Biochemist: The target is the cupin domain-containing protein from Oscillatoriaceae, and the binder is a small designed protein. Here are both sequences.
Target: MINESRINEIKNTWVKKGFKCEVSITPPGEYWSSDGHETDEVIIPLEGELELSLRGKTFRSTIGEEIVIPAGEPHTFKSVGKVASRVYWLYGYEHE
Starting binder: QIARVLEEAPRNPEEARAKLVELIKEMADNGITEVELPRGVSMEALSLFREAFYELAANPENRARFSKGYRIVQDEGGRLRVRIPPQ

Folding the sequences together gives this model.
């Protein structure tokens, strides 16, 4: 209950800035990597365990944590748990 | 189409991966940034898609087009889509 309110507050802050929000899934044992994007991105973990590599540091995510990936920053996400990782994925309002 | 290759992937994983490499590149060449996945797509099929995508991203000729990665997004009905961020 309290975590949901906090998660929604964070999500709404970024949506008000024009960010889109989708639920993103990473299958167990899989990873994704990116050289970085032209806009900031935000991840809010909802379920499962993620190991993130960002700015030369590797750490495990906490459910409800606001994780900001600065524009241009290389990063990797790895689903390290037994269930798929689910996150709110907030990304720039421009596409195409 | 990518959906058909993903449905058949468990039968011929190596062939499926090779086809995905070509299809993902063709998709990007045509400016398509989103693909709906078949219902019940297997984890093996998703793994092959990922491998094919990052094979393209590792090639210097393609790196700028694929270096942003991609995401698997889920709608309210549980249907999955691949979304490739624009460059």
């Amino acid at each position: 209950m309290i975590n949901e309110s906090r998660i929604n507050e964070i999500k709404n802050t970024w949506v008000k800035k024009g960010f889109k929000c989708e639920v993103s899934i990473t299958p167990p044992g899989e990873y994704w990597s990116s050289d970085g994007h032209e806009t900031d991105e935000v991840i809010i973990p909802l379920e499962g365990e993620l190991e993130l590599s960002l700015r030369g540091k590797t750490f495990r995510s906490t459910i409800g944590e606001e994780i900001v990936i600065p524009a241009g920053e290389p990063h990797t996400f790895k689903s390290v748990g037994k269930v798929a990782s689910r996150v709110y994925w907030l990304y720039g309002y421009e596409h195409e | 189409q990518i959906a058909r290759v993903l449905e058949e992937a468990p039968r011929n994983p190596e062939e499926a991966r090779a086809k995905l490499v070509e299809l993902i590149k063709e998709m990007a060449d045509n400016g398509i940034t989103e693909v709906e996945l078949p219902r019940g797509v297997s984890m093996e099929a998703l793994s092959l898609f990922r491998e094919a995508f990052y094979e393209l991203a590792a090639n210097p000729e393609n790196r700028a087009r694929f270096s942003k990665g991609y995401r698997i997004v889920q709608d309210e009905g549980g249907r999955l889509r691949v979304r490739i961020p624009p460059q």
Every structure and outcome we discuss is computed, not measured, so experiments could disagree with any of the binding effects.

Biochemist: The first mutant changes two neighbours on the binder's helix 3: serine 47 to glycine and arginine 50 to threonine. How does it compare with the starting design?

Structural biologist: Predicted binding is essentially unchanged, so the starting design stays the running best. Arg50 lies along the target's Glu30 and Tyr31, while Thr50 keeps only Glu30. Position 47 has little contact in either version. Nearby, the binder's Leu46 gains contact with the target's Pro27 and Tyr54 gains Tyr31, which may make up for the shorter side chain at 50.

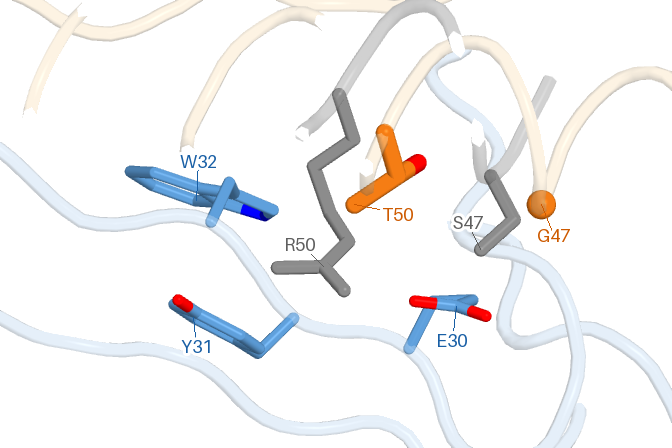
Close-up of arginine 50 to threonine and serine 47 to glycine, with the old side chain gray, the new one orange and the target's Glu30, Tyr31 and Trp32 blue. Throughout, dashed lines are the polar contacts of just the one model drawn; the discussion ignores those that don't recur across predictions.

Biochemist: Next, still from the starting design: glycine 69 to valine in a loop, glutamine 74 to arginine on strand 2, and proline 86 to alanine near the C-terminus.

Structural biologist: The predicted effect is strongly negative, and the running best stands. Gln74 pairs backbone to backbone with the target's Val23 and rests its side chain on Ile25. Gly69 only grazes Ser33 and Ser34, and Pro86 has no lasting contact. The model cannot place this mutant with confidence, so there are no new contacts to read. One possible reason is charge: Arg74 would bring a second positive group towards the target's Arg86.

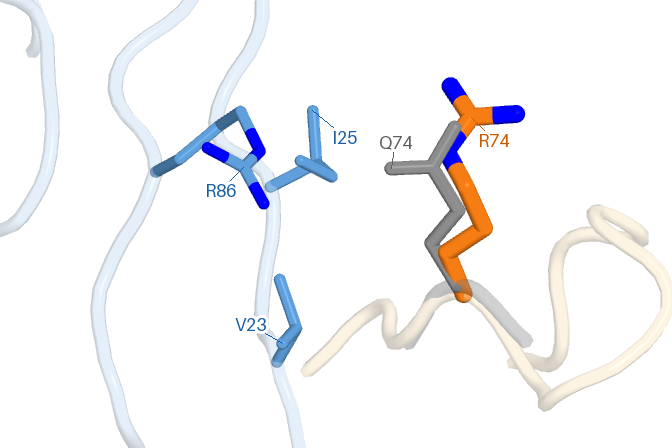
Close-up of glutamine 74 to arginine, laid onto the earlier design's pose, with the target's Val23, Ile25 and Arg86.

Biochemist: Now glutamate 22 to alanine on helix 2, isoleucine 32 to valine in a loop, and proline 85 to tyrosine in the C-terminal loop.

Structural biologist: This mutant is more likely to bind, by the model, and it becomes the running best with all three mutations. Pro85 touches only the target's His37. Tyr85 keeps that contact, adds Glu41 and Trp89, and hydrogen-bonds to both. Positions 22 and 32 touch nothing on the target before or after. Tyrosine's larger ring and its hydroxyl probably suit this mix of aromatic and polar neighbours, though the three mutations were not tested apart.

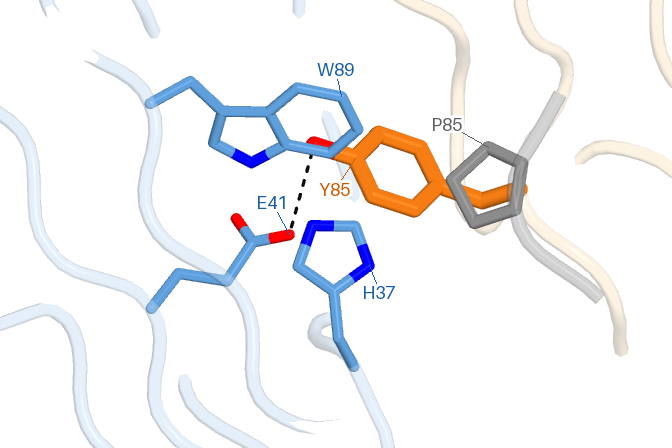
Close-up of proline 85 to tyrosine, with the target's His37, Glu41 and Trp89.

Biochemist: On that new background, consider leucine 46 to phenylalanine on helix 3, serine 67 to phenylalanine in a loop, and arginine 71 to histidine on strand 2.

Structural biologist: Together they are predicted to be very harmful, so none is kept. In the running best, Leu46 sits against the target's Pro27, Ser67 hydrogen-bonds to Asp35 through both backbone and side chain, and Arg71 lies along Trp89. The mutant has no reliable predicted pose. Histidine is shorter than arginine and mostly uncharged, so it may be a poor stand-in beside Trp89, but the loss can't be pinned on one position.

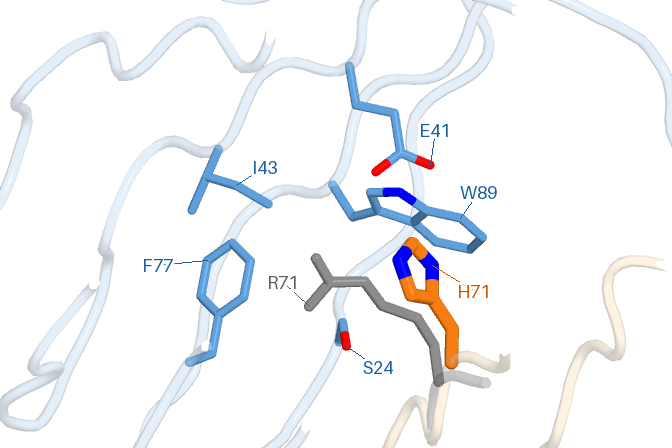
Close-up of arginine 71 to histidine, laid onto the earlier design's pose, with the target's Ser24, Glu41, Ile43, Phe77 and Trp89.

Biochemist: Position 71 comes up again, this time as arginine 71 to tyrosine, paired with valine 73 to serine on the same strand.

Structural biologist: Predicted binding is sharply reduced, and the running best is unaltered. Arg71 covers the target's Trp89, and Val73 touches both Glu22 and Trp89. With the pair changed, the model settles on no dependable pose. Tyrosine can stack on a tryptophan but carries no positive charge, and serine offers less greasy surface than valine. Either loss could matter, and this mutant doesn't separate them.

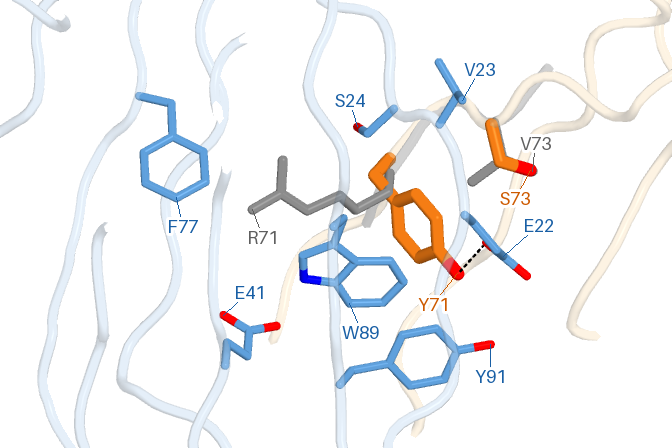
Close-up of arginine 71 to tyrosine and valine 73 to serine, with the target's Glu22, Val23, Ser24, Glu41, Phe77, Trp89 and Tyr91.

Biochemist: What about threonine 33 to aspartate in a loop, serine 47 to aspartate on helix 3, and glutamine 74 to threonine on strand 2?

Structural biologist: The mutant is far less likely to bind, by the model, and is set aside. Thr33 only brushes the target's His95, Ser47 only brushes Glu30, and Gln74 holds its backbone pairing with Val23. The new contacts can't be read, because the predicted pose is not trustworthy. A plausible contributor is Asp47, which would put a negative charge near the target's negative Glu30.

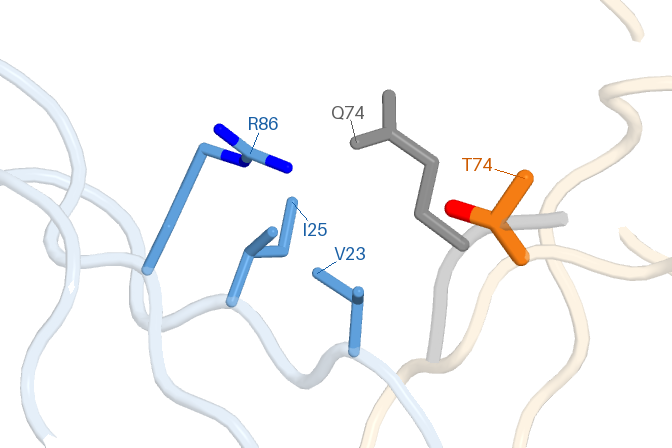
Close-up of glutamine 74 to threonine, laid onto the earlier design's pose, with the target's Val23, Ile25 and Arg86.

Biochemist: The next mutant combines serine 67 to tyrosine in the loop, tyrosine 70 to methionine on strand 2, and leucine 80 to isoleucine on strand 3.

Structural biologist: It is predicted to weaken binding severely, so the running best holds. Ser67 has its two kinds of hydrogen bond to the target's Asp35. Tyr70 lies on Trp32 and also bonds to it through its backbone, and Leu80 packs against Ile25. Again the model offers no pose to rely on. Methionine lacks the aromatic ring that Tyr70 sets against Trp32, which may be part of the cost.

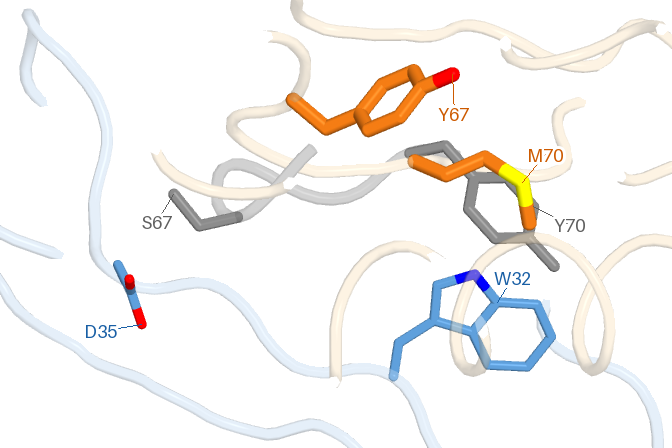
Close-up of serine 67 to tyrosine and tyrosine 70 to methionine, laid onto the earlier design's pose, with the target's Trp32 and Asp35.

Biochemist: Serine 67 to tyrosine returns, now with arginine 50 to glycine on helix 3.

Structural biologist: The predicted effect is negative, though not as drastic as in the previous mutant. Neither mutation is carried forward. In the running best, Arg50 forms a salt bridge with the target's Glu30 and hydrogen-bonds to the backbone of Tyr31. Glycine has no side chain with which to do either, a likely part of the loss. Tyr67 may add to it, but without a confident pose its share is unknown.

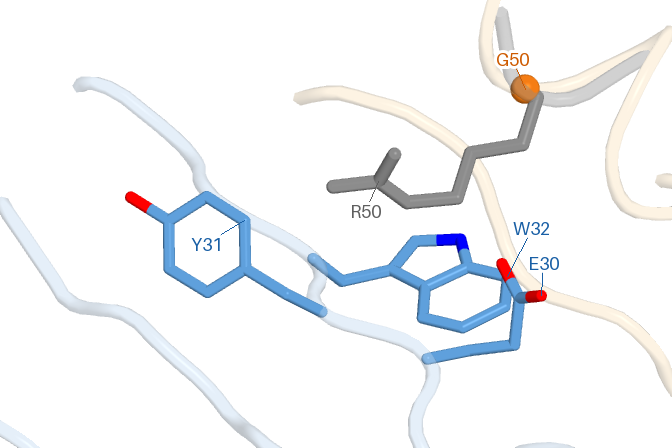
Close-up of arginine 50 to glycine, laid onto the earlier design's pose, with the target's Glu30, Tyr31 and Trp32.

Biochemist: Now three at once: tyrosine 54 to phenylalanine on helix 3, lysine 68 to glutamate in the loop, and arginine 71 to phenylalanine on strand 2.

Structural biologist: Predicted binding is greatly reduced, and the running best remains. Tyr54 hydrogen-bonds to the backbone of the target's Ser33. Lys68 bonds to Ser34 through its own backbone and reaches the backbone of Gly36 with its side chain, while Arg71 covers Trp89. The mutant's pose is too uncertain to show what replaces these. Phenylalanine has no hydroxyl, so it cannot keep Tyr54's bond. That may contribute, alongside the charge changes at 68 and 71.

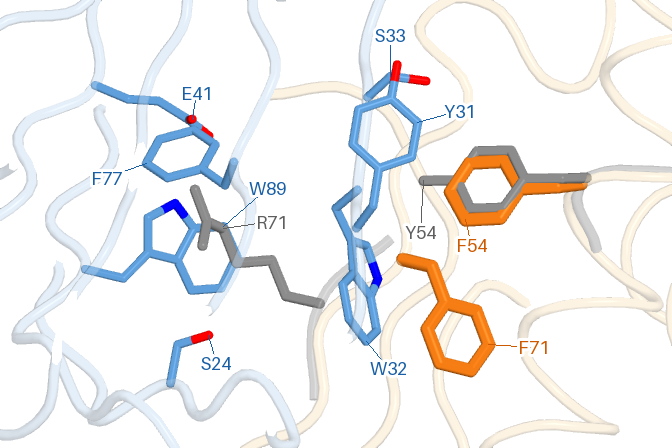
Close-up of arginine 71 to phenylalanine and tyrosine 54 to phenylalanine, laid onto the earlier design's pose, with the target's Ser24, Tyr31, Trp32, Ser33, Glu41, Phe77 and Trp89.

Biochemist: Consider arginine 63 to isoleucine on helix 4, lysine 68 to threonine in the loop, and arginine 83 to methionine on strand 3.

Structural biologist: This set is predicted to be harmless: binding comes out about level, and the running best keeps its original residues. Position 63 never touches the target. Thr68 retains the backbone bond to the target's Ser34 but loses the side-chain bond to Gly36. Arg83 gives up a salt bridge with Glu22 and a hydrogen bond to Tyr91, while Met83 packs on Trp89 and Tyr91. The binder also shifts, and Ser67's side chain lets go of Asp35. Methionine's greasy contact with two aromatic residues may offset the lost polar ones.

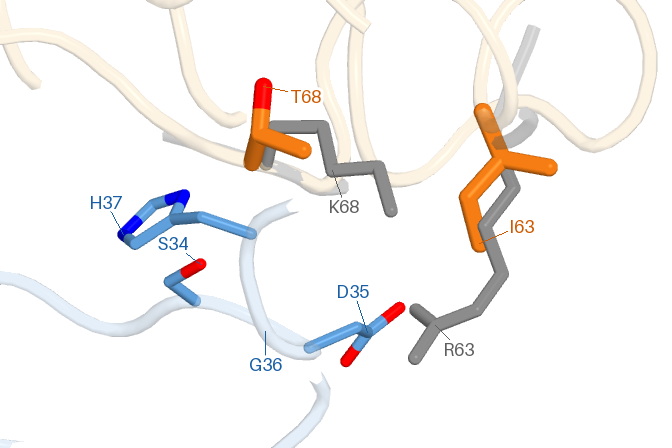
Close-up of lysine 68 to threonine and arginine 63 to isoleucine, with the target's Ser34, Asp35, Gly36 and His37.

Biochemist: The following mutant has valine 41 to isoleucine in a loop, then methionine 43 to asparagine and arginine 50 to serine on helix 3.

Structural biologist: Predicted binding is improved, and all three mutations join the running best. Met43 rests on the target's Pro27. Asn43 instead touches Pro28, Lys82 and Val83 and hydrogen-bonds to the backbone of Ala84. Ser50 trades Arg50's salt bridge for a hydrogen bond to Glu30 and contact with Pro27. Residue 41 touches nothing.

The binder moves as well. Ser47 now bonds to the backbone of Pro28, and Tyr70 bonds to Glu30, while Ser67 loses its bonds to Asp35. Small polar side chains may let helix 3 sit well here, but the mutations' separate effects are unknown.

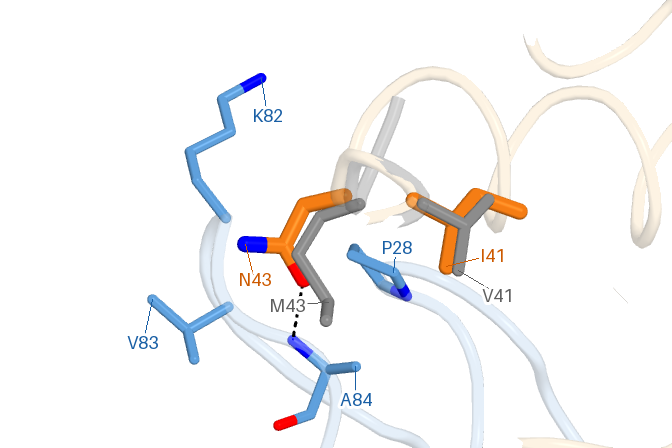
Close-up of methionine 43 to asparagine and valine 41 to isoleucine, with the old binder laid onto the new pose and the target's Pro28, Lys82, Val83 and Ala84.

Biochemist: From that design, try tyrosine 54 to aspartate on helix 3 with tyrosine 70 to valine on strand 2.

Structural biologist: The pair is predicted to be very harmful and is dropped. Tyr54 packs on the target's Glu30 and hydrogen-bonds to the backbone of Tyr31, whereas Asp54 scarcely meets Tyr31. Tyr70 bonds to Glu30 and covers it and Trp32, whereas Val70 just grazes Trp32. A new bond from Tyr85 to Glu22 doesn't rescue the mutant. Both replacements are much smaller than tyrosine, which fits the lost contact.

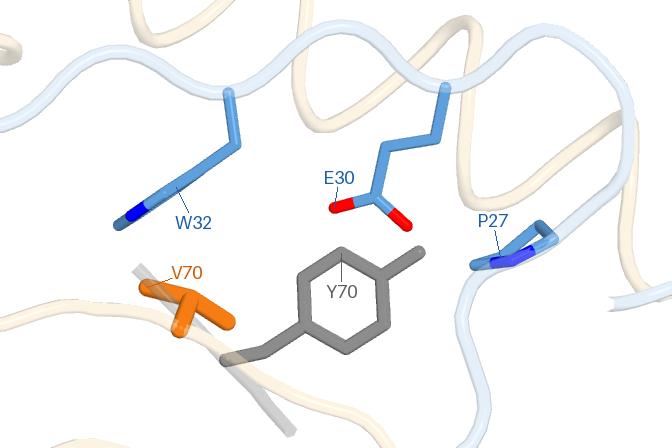
Close-up of tyrosine 70 to valine, with the target's Pro27, Glu30 and Trp32.

Biochemist: Next are serine 50 to phenylalanine and tyrosine 54 to arginine on helix 3, plus isoleucine 72 to tryptophan on strand 2.

Structural biologist: The model predicts a large loss of binding, so the running best is untouched. Ser50 sits on the target's Pro27 and bonds to Glu30. Tyr54 also serves Glu30, along with the backbone of Tyr31. Ile72 pairs through its backbone with Ile25 and packs on Ile25 and Pro27. No confident pose emerges for the mutant. Phe50 could not make Ser50's hydrogen bond, and Trp72 is far bulkier than isoleucine. Either may contribute.

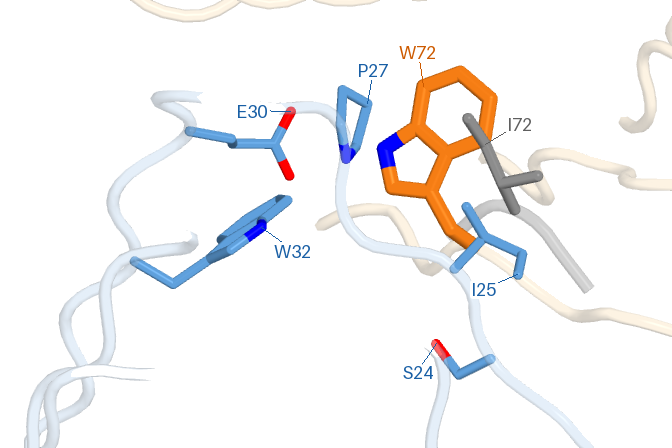
Close-up of isoleucine 72 to tryptophan, laid onto the earlier design's pose, with the target's Ser24, Ile25, Pro27, Glu30 and Trp32.

Biochemist: Then leucine 46 to valine on helix 3, with arginine 71 to valine on strand 2.

Structural biologist: The predicted effect is heavily negative, and neither is adopted. Val46 still meets the target's Pro27, as Leu46 does. Position 71 changes more: Arg71 has a salt bridge with Glu41 and lies on Trp89, and Val71 has no steady contact at all. Valine is too short and uncharged to replace arginine there, a likely factor. Asn43 and Ser47 also lose contacts with the target's Pro28.

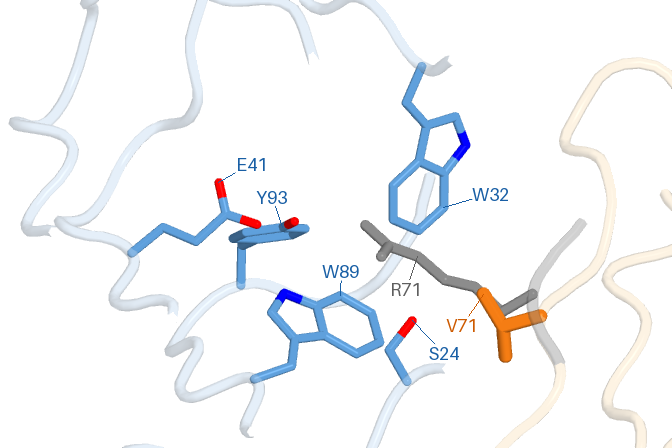
Close-up of arginine 71 to valine, with the target's Ser24, Trp32, Glu41, Trp89 and Tyr93.

Biochemist: Leucine is longer. How does arginine 71 to leucine do, combined with glutamine 74 to isoleucine on the same strand?

Structural biologist: This mutant too is much less likely to bind, by the model, and the running best stays. Leu71 does touch the target's Trp89, and Trp32 as well, but it cannot form the salt bridge with Glu41. Ile74 keeps the backbone pairing with Val23 and packs on Val23 and Ile25. The binder shifts, and the hydrogen bonds from Ser47 to Pro28 and from Tyr70 to Glu30 disappear. Greasy contact alone may not be enough at 71, though Ile74 could share the blame.

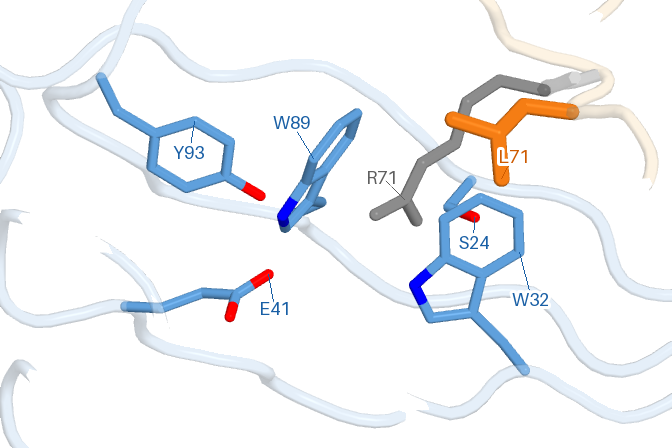
Close-up of arginine 71 to leucine, with the target's Ser24, Trp32, Glu41, Trp89 and Tyr93.

Biochemist: Two aspartates now: serine 47 to aspartate on helix 3 and glutamine 74 to aspartate on strand 2, along with arginine 83 to isoleucine on strand 3.

Structural biologist: Together they are predicted to weaken binding by a wide margin, and none is kept. Asp74 holds its place by the target's Val23 and even gains a salt bridge with Arg86. Ile83 gives up Arg83's salt bridge with Glu22 for contact with Trp89. Asp47 loses Ser47's bond to Pro28 and sits close to Glu30, where like charges should repel. The pose shifts, and Asn43 loses its contacts with Pro28, Lys82 and Val83. Repulsion at 47 is a reasonable suspect, but not an isolated one.

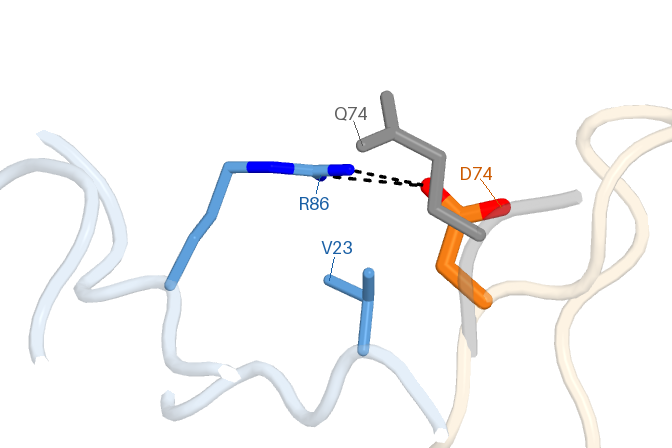
Close-up of glutamine 74 to aspartate, with the target's Val23 and Arg86.

Biochemist: Last, tyrosine 54 to histidine on helix 3 and leucine 80 to isoleucine on strand 3.

Structural biologist: The pair is predicted to strengthen binding, and both mutations enter the running best. His54 hydrogen-bonds to the target's Glu30 and packs on it, giving up Tyr54's bond to the backbone of Tyr31. Ile80 packs on Ile25 just as Leu80 does. Elsewhere Tyr70 gains Pro27, and Gln74 gains a hydrogen bond to Arg86. Histidine can pair its polar ring with an acidic neighbour, which may help, though Ile80 was not tested alone.

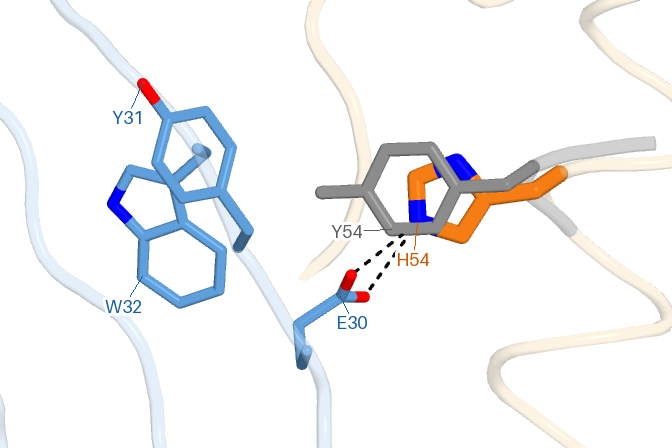
Close-up of tyrosine 54 to histidine, with the target's Glu30, Tyr31 and Trp32.

Biochemist: So which design is the overall best, and what does it carry?

Structural biologist: It is this last mutant, predicted to bind far better than the starting design. It holds eight mutations: glutamate 22 to alanine, isoleucine 32 to valine, valine 41 to isoleucine, methionine 43 to asparagine, arginine 50 to serine, tyrosine 54 to histidine, leucine 80 to isoleucine and proline 85 to tyrosine.
Final binder: QIARVLEEAPRNPEEARAKLVALIKEMADNGVTEVELPRGISNEALSLFSEAFHELAANPENRARFSKGYRIVQDEGGRIRVRIYPQ

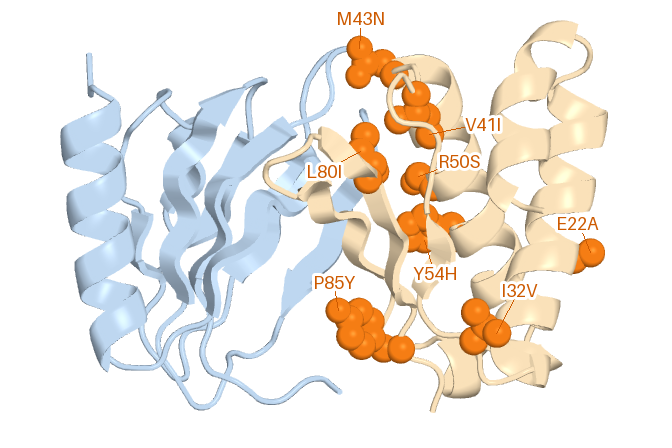
The whole final complex, with the target pale blue, the binder pale orange and the side chains that differ from the start shown as orange spheres.

Biochemist: What does this target want from a binder?

Structural biologist: On helix 3, the predictions favor modest, polar side chains facing the target's Pro27, Pro28 and Glu30: asparagine at 43, serine at 47 and 50, histidine at 54. Leucine at 46 adds greasy contact with Pro27. Aspartate at 47 or 54 appears only in mutants that fare much worse, so negative charge near Glu30 is best avoided.

On strand 2, they favor tyrosine at 70, touching Pro27 and Glu30, and arginine at 71 against Trp89. Five replacements at 71 all come with large predicted losses, though always in company. Isoleucine at 72 and valine at 73 supply greasy contact, and glutamine at 74 outlasts arginine, threonine, isoleucine and aspartate, again never tested alone.

On strand 3, isoleucine at 80 suits the target's Ile25. Arginine at 83 pairs with Glu22, but methionine there costs nothing in one mutant, so that charge may be dispensable. In the C-terminal loop, tyrosine at 85 is favored over proline, even though in the final pose it rests on His95 rather than its earlier partners. Bulky aromatics at 67 are best avoided, since every mutant with one is predicted to bind less well.